Substitutions in a nanobody against a CopG-like DNA-binding protein

The target is a bacterial CopG-like domain-containing DNA-binding protein, possibly one domain of it: MGTLTIRLPDDKHTRLKELAQSRGISINKLIEELSTIALAEFDTHTRFKAMAATGNREEGLKILAKLDDLTK

The starting nanobody, numbered sequentially rather than by an antibody scheme, is: QVQLQESGGGLVQAGGSLRLSCAASGRDSIFPSMGWYRQAPGKERELVATILLFGSIFYADSVRGRFTIARDNAKNTVYLQMNSLNPEDTAVYYCNAKVKLPGPGERGNYWGQGTQVTVSS

Co-folded model of the target and the binder:
């Protein structure tokens, strides 16, 4: 378990708290969720580039249908 | 629950342009993926373009260089600019959005009702 400390402008801090509240989760859980999505997107793009480079572009595009699987 | 509303379809001559829009409404949701698929008569639905939350963009080979996808995250709206249209682009275009939520049953893969694009020669 790692600790991440960040400093945000007050309006962004307030708005993120409101977003977390509207979804019924903590701000820590919201940040974890967003981080998971960002990492899944990065991994998907990296895998696509690798497949496109070997002439498997159509197979690379199929990875997009599995985005939810990559965020588990 | 999320609803997707497409607009911008219609009839256009070959070489012409159309701009599709799709607005997501409903709950405050985060959309890791928004995009466009199309289905021509007698064919399977195929990916046209997709844009991910942090800016990665993917196009089908058949539309690269002619179509441009963009999203406005503040409005939860995705756009498809279609240039240099040819009759093979004729299809029903469907907006797609994937939602990732923390709770069970709060997750979804949503589709619009579709908008017809017809390209005449």
């Amino acid at each position: 378990m790692g600790t991440l400390t960040i400093r945000l402008p007050d309006d962004k801090h307030t708005r993120l708290k409101e977003l977390a509240q509207s979804r019924g989760i903590s701000i820590n859980k919201l940040i974890e969720e967003l981080s998971t999505i960002a990492l899944a997107e990065f991994d998907t793009h990296t895998r696509f580039k690798a497949m496109a480079a070997t002439g498997n572009r159509e197979e690379g595009l199929k990875i997009l249908a599995k985005l939810d699987d990559l965020t588990k | 629950q999320v609803q997707l509303q497409e607009s911008g379809g219609g009839l256009v001559q070959a070489g012409g342009s159309l701009r599709l829009s799709c607005a997501a409404s409903g709950r405050d949701s985060i959309f890791p993926s928004m995009g466009w698929y199309r289905q021509a008569p007698g064919k399977e639905r195929e990916l046209v373009a997709t844009i991910l939350l942090f800016g990665s963009i993917f196009y089908a080979d058949s539309v690269r260089g002619r179509f441009t996808i963009a999203r406005d995250n503040a409005k939860n709206t995705v756009y498809l600019q279609m240039n240099s249209l040819n009759p093979e682009d004729t299809a029903v275009y469907y907006c797609n959005a994937k939602v990732k939520l923390p709770g069970p049953g709060e997750r979804g893969n949503y589709w619009g009702q579709g908008t017809q694009v017809t390209v005449s020669s």

The site is mostly helical. The nanobody's CDR2 clusters around target Glu41 and reaches target His45, Phe48 and Leu64, while CDR1 and CDR3 meet target Arg23. All structures and binding changes here are computed predictions, unconfirmed by measurement. Each variant is built on, and compared with, the best design so far, called the working design. Substitutions always refer to the nanobody.

Variant 1. Pro32Leu + Lys98Val + Leu101Trp ranks worse. Pro32 in CDR1 originally rests on target Ile37, while the two CDR3 residues only graze the target. The variant has no reliable modelled pose, so its contacts cannot show which substitution is responsible.

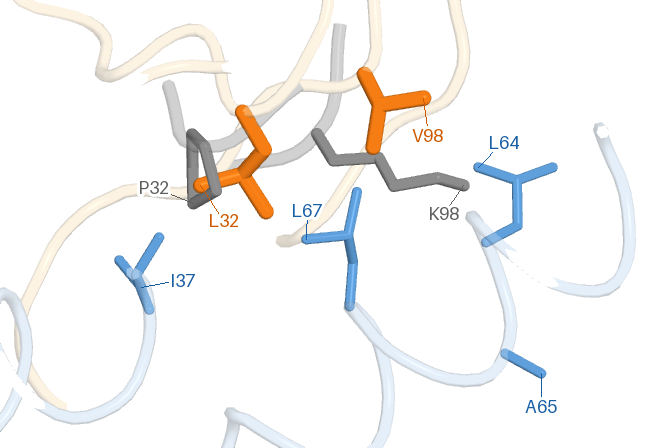
Lys98Val and Pro32Leu near target Ile37, Leu64, Ala65 and Leu67, with old side chains gray, new ones orange and target residues blue. Each close-up shows one of several predicted models, with close polar atoms joined by dashes; the description keeps to bonds found in a majority of the models.

Variant 2. Phe58Leu is predicted to destabilize the complex greatly. The CDR2 phenylalanine lies against target His45, Phe48 and Leu64, and with leucine no dependable pose emerges. A smaller, nonaromatic side chain probably covers this broad patch too poorly.

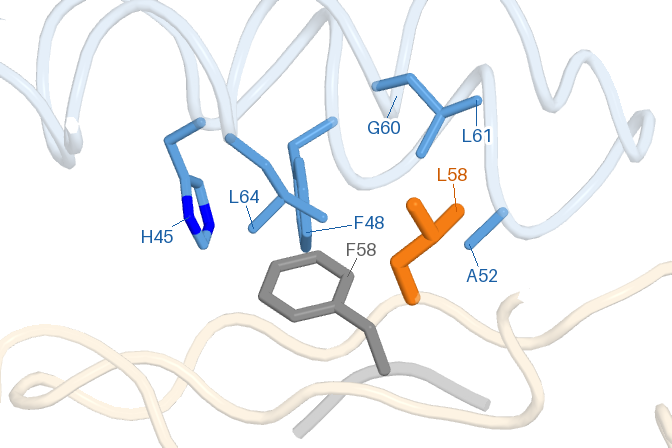
Phe58Leu with target His45, Phe48, Leu61 and Leu64.

Variant 3. With Gly55Val, computed binding goes down sharply. Gly55 is one of several CDR2 residues whose backbone hydrogen-bonds to target Glu41. The valine variant cannot be placed confidently, perhaps because this loop needs glycine's small size or unusual backbone angles.

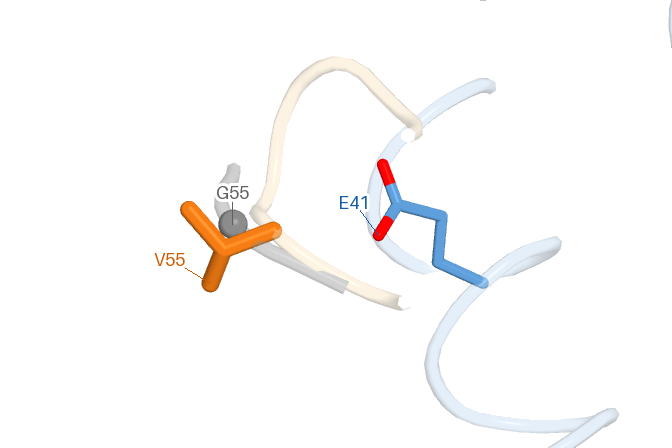
Gly55Val beside target Glu41.

Variant 4. Asp28Ser is inferior by the score. Asp28 in CDR1 only brushes target Ser22 and Arg23, and the serine variant's pose is uncertain. Such faint contacts do not explain the result.

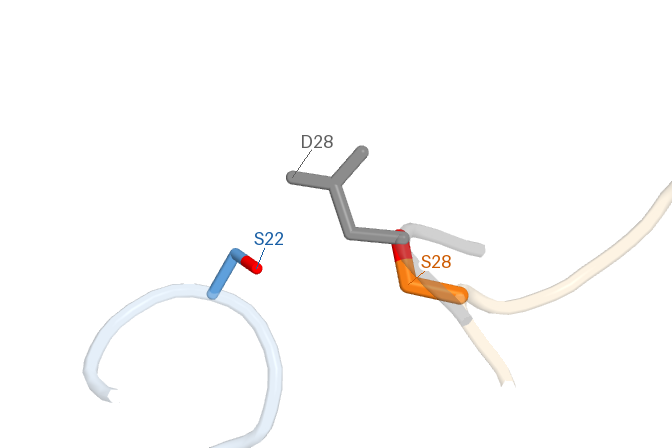
Asp28Ser beside target Ser22.

Variant 5. Ser33Arg is predicted to stabilize the complex. The CDR1 serine scarcely reaches target Leu67, whereas arginine lies along target Leu64 and forms a salt bridge with target Asp68. Its long stem and charged tip appear to suit a hydrophobic surface bordered by an acid. Nanobody Pro32 and Leu52 also gain packing, on target Thr71 and Leu67 respectively. Arg33 enters the working design.

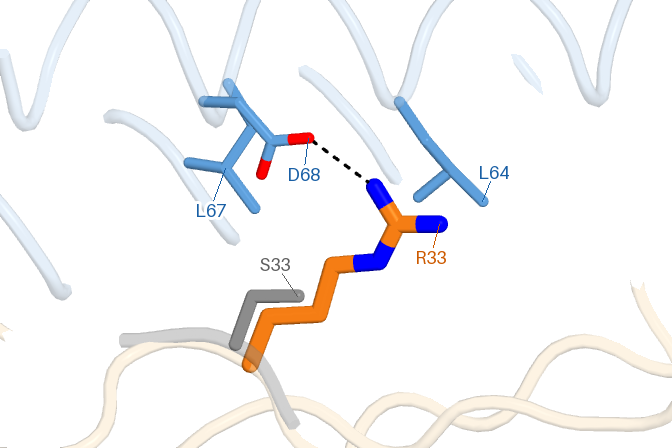
Ser33Arg with target Leu64, Leu67 and Asp68.

Variant 6. Ser56Thr ranks better. Threonine preserves this CDR2 position's backbone and side-chain hydrogen bonds to target Glu41 and its packing on target His45, and now also touches target Phe48. The added methyl group likely supplies nonpolar contact without sacrificing the hydroxyl. Thr56 is carried forward.

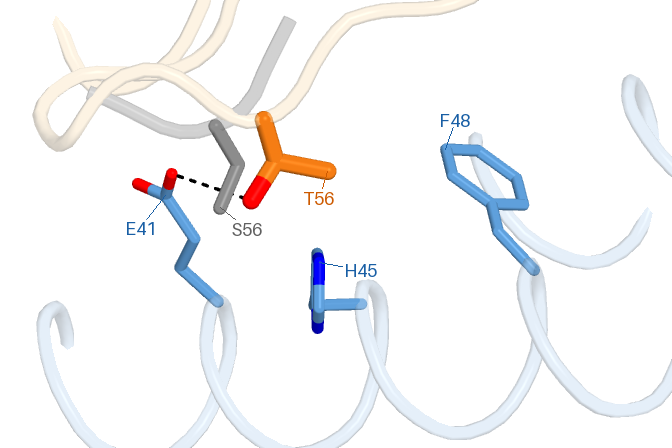
Ser56Thr with target Glu41, His45 and Phe48.

Variant 7. Phe58Trp + Pro104Arg + Asn109Asp is superior by the score. The larger ring at 58 keeps target Phe48 and Leu64 and trades target Met51 and Gly60 for Arg57 and Leu61. In CDR3, Arg104 comes close to target Arg23, a potentially repulsive pairing, and position 109 has no lasting contact before or after. Tryptophan is a plausible source of the gain, but its effect is not isolated. All three join the working design.

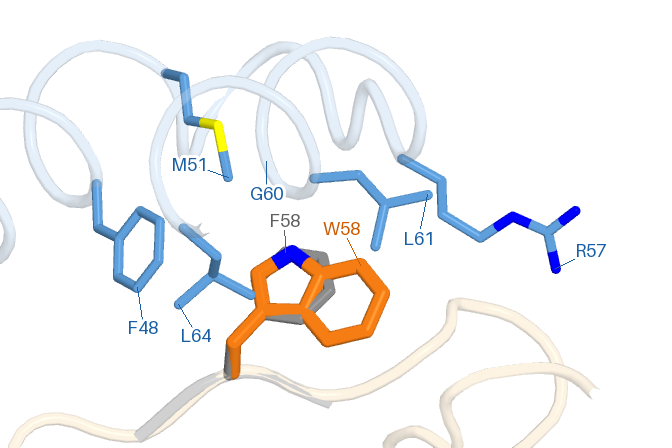
Phe58Trp with target Phe48, Met51, Arg57, Gly60, Leu61 and Leu64.

Variant 8. Asp28Glu + Gly105Tyr + Glu106Asp is predicted to be deleterious. In the working design, Asp28 now packs against target Leu19 and Arg23 and hydrogen-bonds to target Ser22. The longer glutamate has only a backbone hydrogen bond to target Arg23. The two CDR3 positions lose their faint contact with target Lys72, and nanobody Lys100 loses a salt bridge to target Glu33. Any of these changes could contribute.

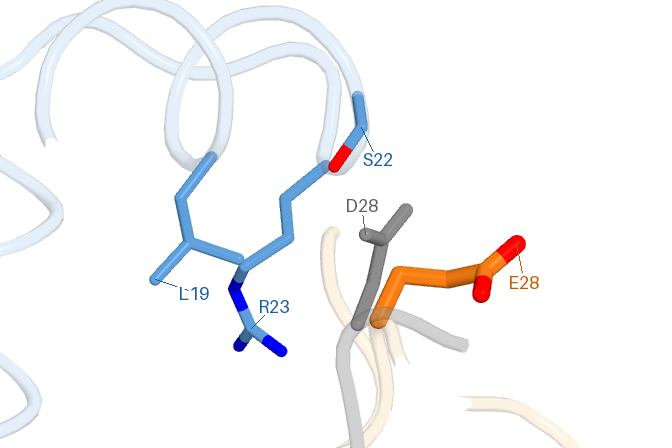
Asp28Glu with target Leu19, Ser22 and Arg23.

Variant 9. Asp28His + Arg33His + Pro102Thr ranks far worse. His28 touches target Ser22 without the former hydrogen bond, and His33 reduces the salt bridge with target Asp68 to a hydrogen bond. In CDR3, Pro102 packs on target Arg23 and Leu30 and bonds to that arginine through the backbone; threonine instead meets target Lys29 and Glu33. With three sites altered, the cost cannot be divided among them.

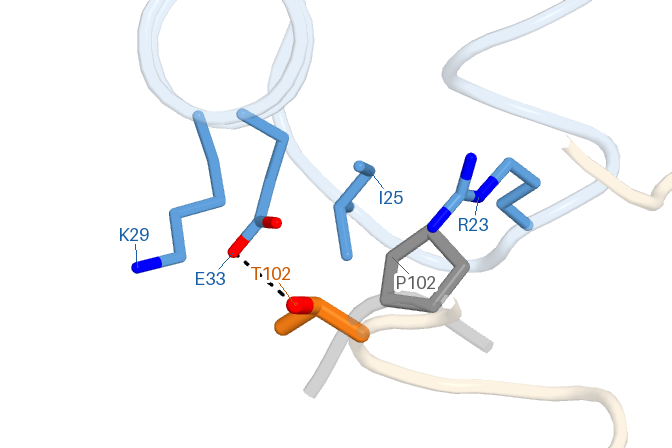
Pro102Thr near target Arg23, Ile25, Lys29 and Glu33, with the old nanobody overlaid on the new pose.

Variant 10. Lys100Trp makes computed binding go down. The CDR3 lysine packs against target Ile37, forms a salt bridge with target Glu33 and hydrogen-bonds to the backbone of target Lys72. Tryptophan keeps Ile37, adds target Leu34 and hydrogen-bonds to Glu33, but loses the salt bridge and the link to Lys72. The hydrophobic bulk apparently does not make up for these.

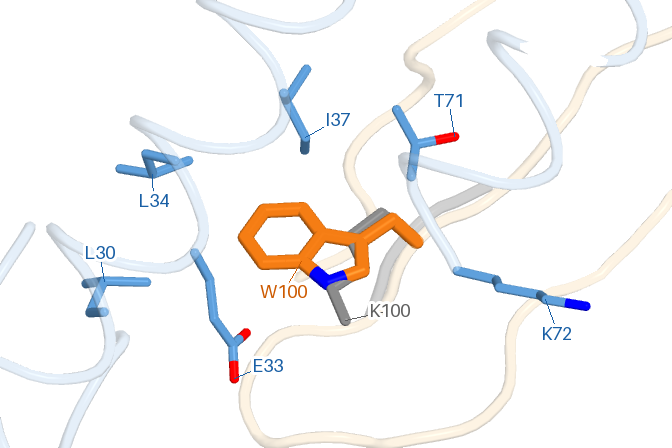
Lys100Trp with target Glu33, Leu34, Ile37 and Lys72.

Variant 11. Leu53Ile + Phe54Leu + Lys98Leu is far inferior by the score. Both CDR2 positions keep their backbone bonds to target Glu41, Leu54 still touches target Ala38, and Leu98 still touches target Asp68. These preserved contacts do not explain the drop. Losses elsewhere, including that of nanobody Trp58 against target Leu64, may reflect a poorer overall fit.

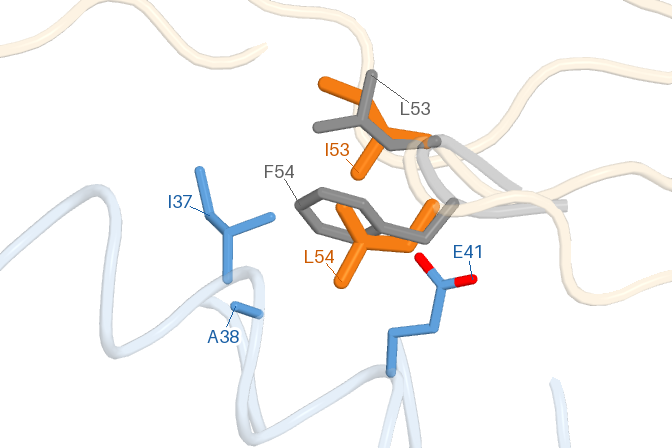
Phe54Leu and Leu53Ile with target Ile37, Ala38 and Glu41.

Variant 12. Leu52Phe + Lys98Tyr + Arg107His is predicted to be strongly deleterious. Leu52 in CDR2 sits against target Glu41, Thr44 and Leu67, while Lys98 and Arg107 in CDR3 both touch target Asp68. No trustworthy pose is found for the variant. Crowding at 52 and lost positive charge near the acid are both possible causes.

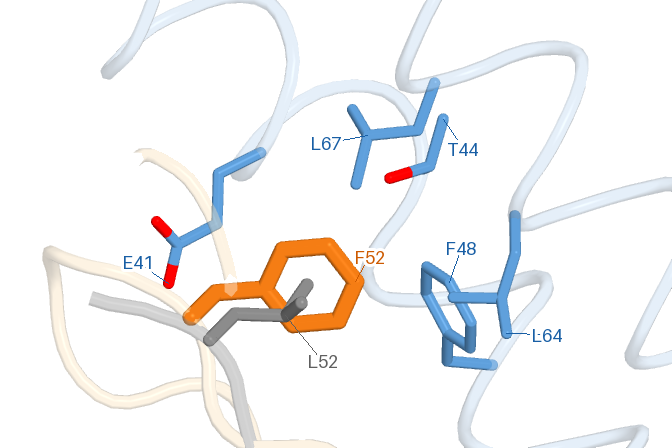
Leu52Phe with target Glu41, Thr44, Phe48, Leu64 and Leu67.

Variant 13. For Leu52Met + Trp58Phe + Lys100Leu, computed binding goes down steeply. Methionine keeps leucine's contacts and adds target Phe48. Phe58 gives up target Arg57 and Leu61 for Met51 and Gly60. Leu100 gains a backbone bond to target Arg23 but cannot form the salt bridge to target Glu33, and it loses target Ile37 and Lys72. The changes at 58 and 100 are likely suspects, though neither is tested alone.

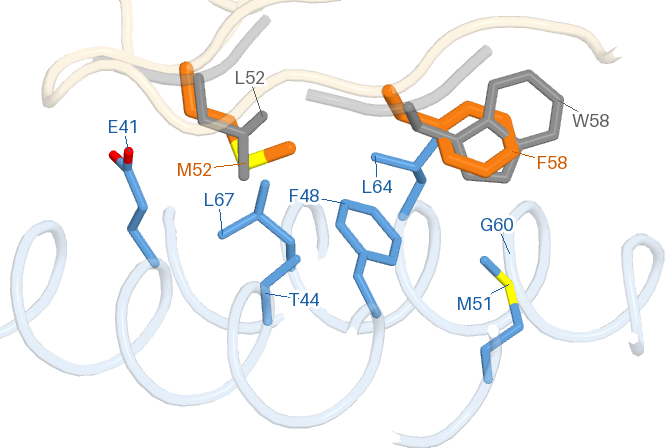
Trp58Phe and Leu52Met with target Glu41, Thr44, Phe48, Met51, Leu64 and Leu67.

Variant 14. Arg33His ranks much worse. Histidine still packs against target Leu64 and Leu67, but offers target Asp68 a hydrogen bond in place of a salt bridge. Nanobody Lys98 now pairs with that acid, without rescuing the prediction. Arginine's reach and charge seem important, since histidine is shorter and usually neutral. This substitution alone could account for much of the drop in variant 9.

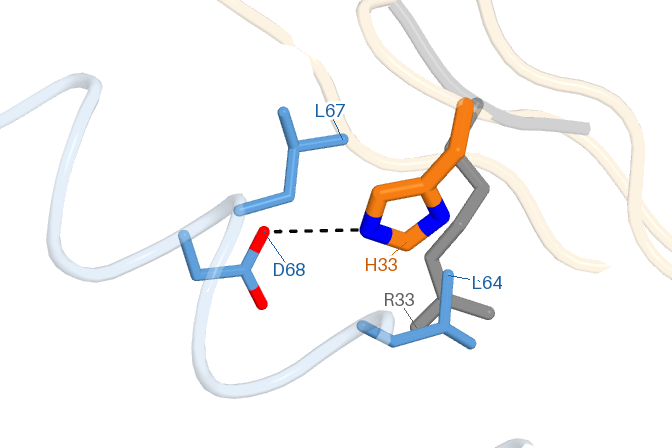
Arg33His with target Leu64, Leu67 and Asp68.

Variant 15. Thr56Ser + Trp58Phe + Lys100Leu is predicted to destabilize the complex severely. Ser56 keeps its bonds to target Glu41 but loses target Phe48, Phe58 exchanges target Arg57 for His45, and Leu100 again lacks the salt bridge to target Glu33. The pose also shifts. The result agrees with threonine's advantage in variant 6, but cannot be assigned to one substitution.

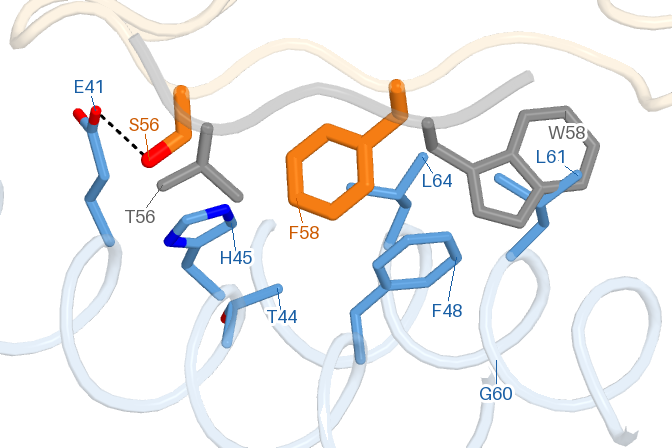
Trp58Phe and Thr56Ser with target Glu41, His45, Phe48, Leu61 and Leu64.

Variant 16. Lys100Ile is far inferior by the score. Isoleucine retains packing on target Ile37 and gains a backbone bond to target Arg23, but loses target Glu33 and Lys72 entirely. Lysine's charged tip therefore appears valuable. Tryptophan's smaller penalty may come from its remaining hydrogen bond to Glu33.

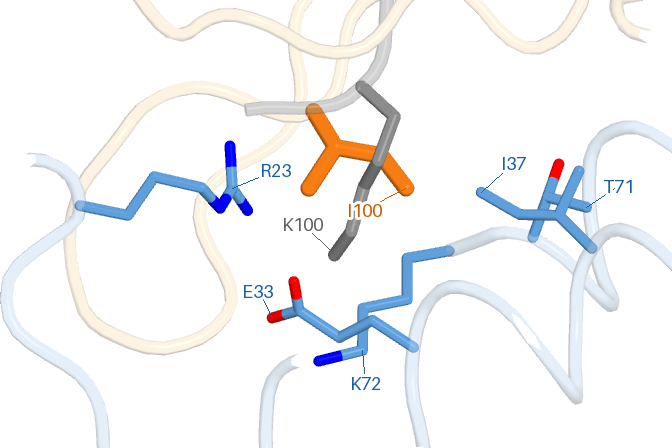
Lys100Ile with target Arg23, Glu33, Ile37 and Lys72.

The best design overall is variant 7, which carries Ser33Arg + Ser56Thr + Phe58Trp + Pro104Arg + Asn109Asp. It ranks far better than the starting nanobody, and its interface is predicted with confidence.

Final sequence: QVQLQESGGGLVQAGGSLRLSCAASGRDSIFPRMGWYRQAPGKERELVATILLFGTIWYADSVRGRFTIARDNAKNTVYLQMNSLNPEDTAVYYCNAKVKLPGRGERGDYWGQGTQVTVSS

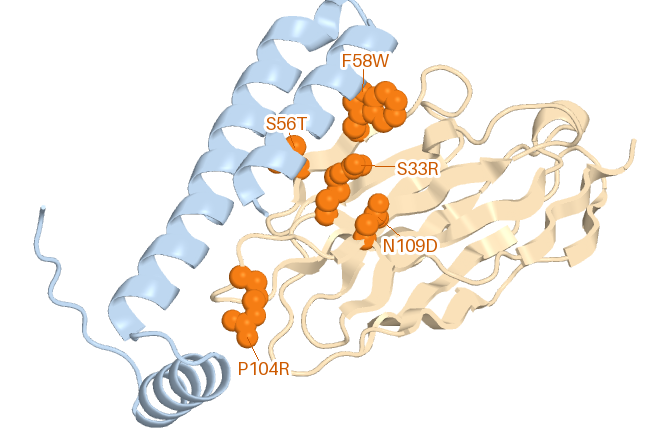
The whole final complex, with the target pale blue, the nanobody pale orange and side chains that differ from the start as orange spheres.

The predictions favor a binder that engages three of the target's acids while covering the hydrophobic surface nearby. Target Asp68 is best met by nanobody Arg33, and target Glu33 by nanobody Lys100, both long, positive side chains that also pack against nonpolar residues. Target Glu41 takes hydrogen bonds from the backbone of nanobody residues 53 to 56, with glycine preferred at 55 and threonine at 56. The patch around target Phe48 and Leu64 favors a large aromatic at nanobody position 58, tryptophan in the best design. Nanobody Asp28 is worth retaining beside target Ser22 and Arg23, although the reason is less clear, and the individual value of Arg104 and Asp109 is unknown.

The predictions disfavor histidine at nanobody position 33, valine at 55, leucine at 58 and hydrophobic replacements at 100. Extra packing generally does not appear to repay the loss of a well-placed salt bridge on this target.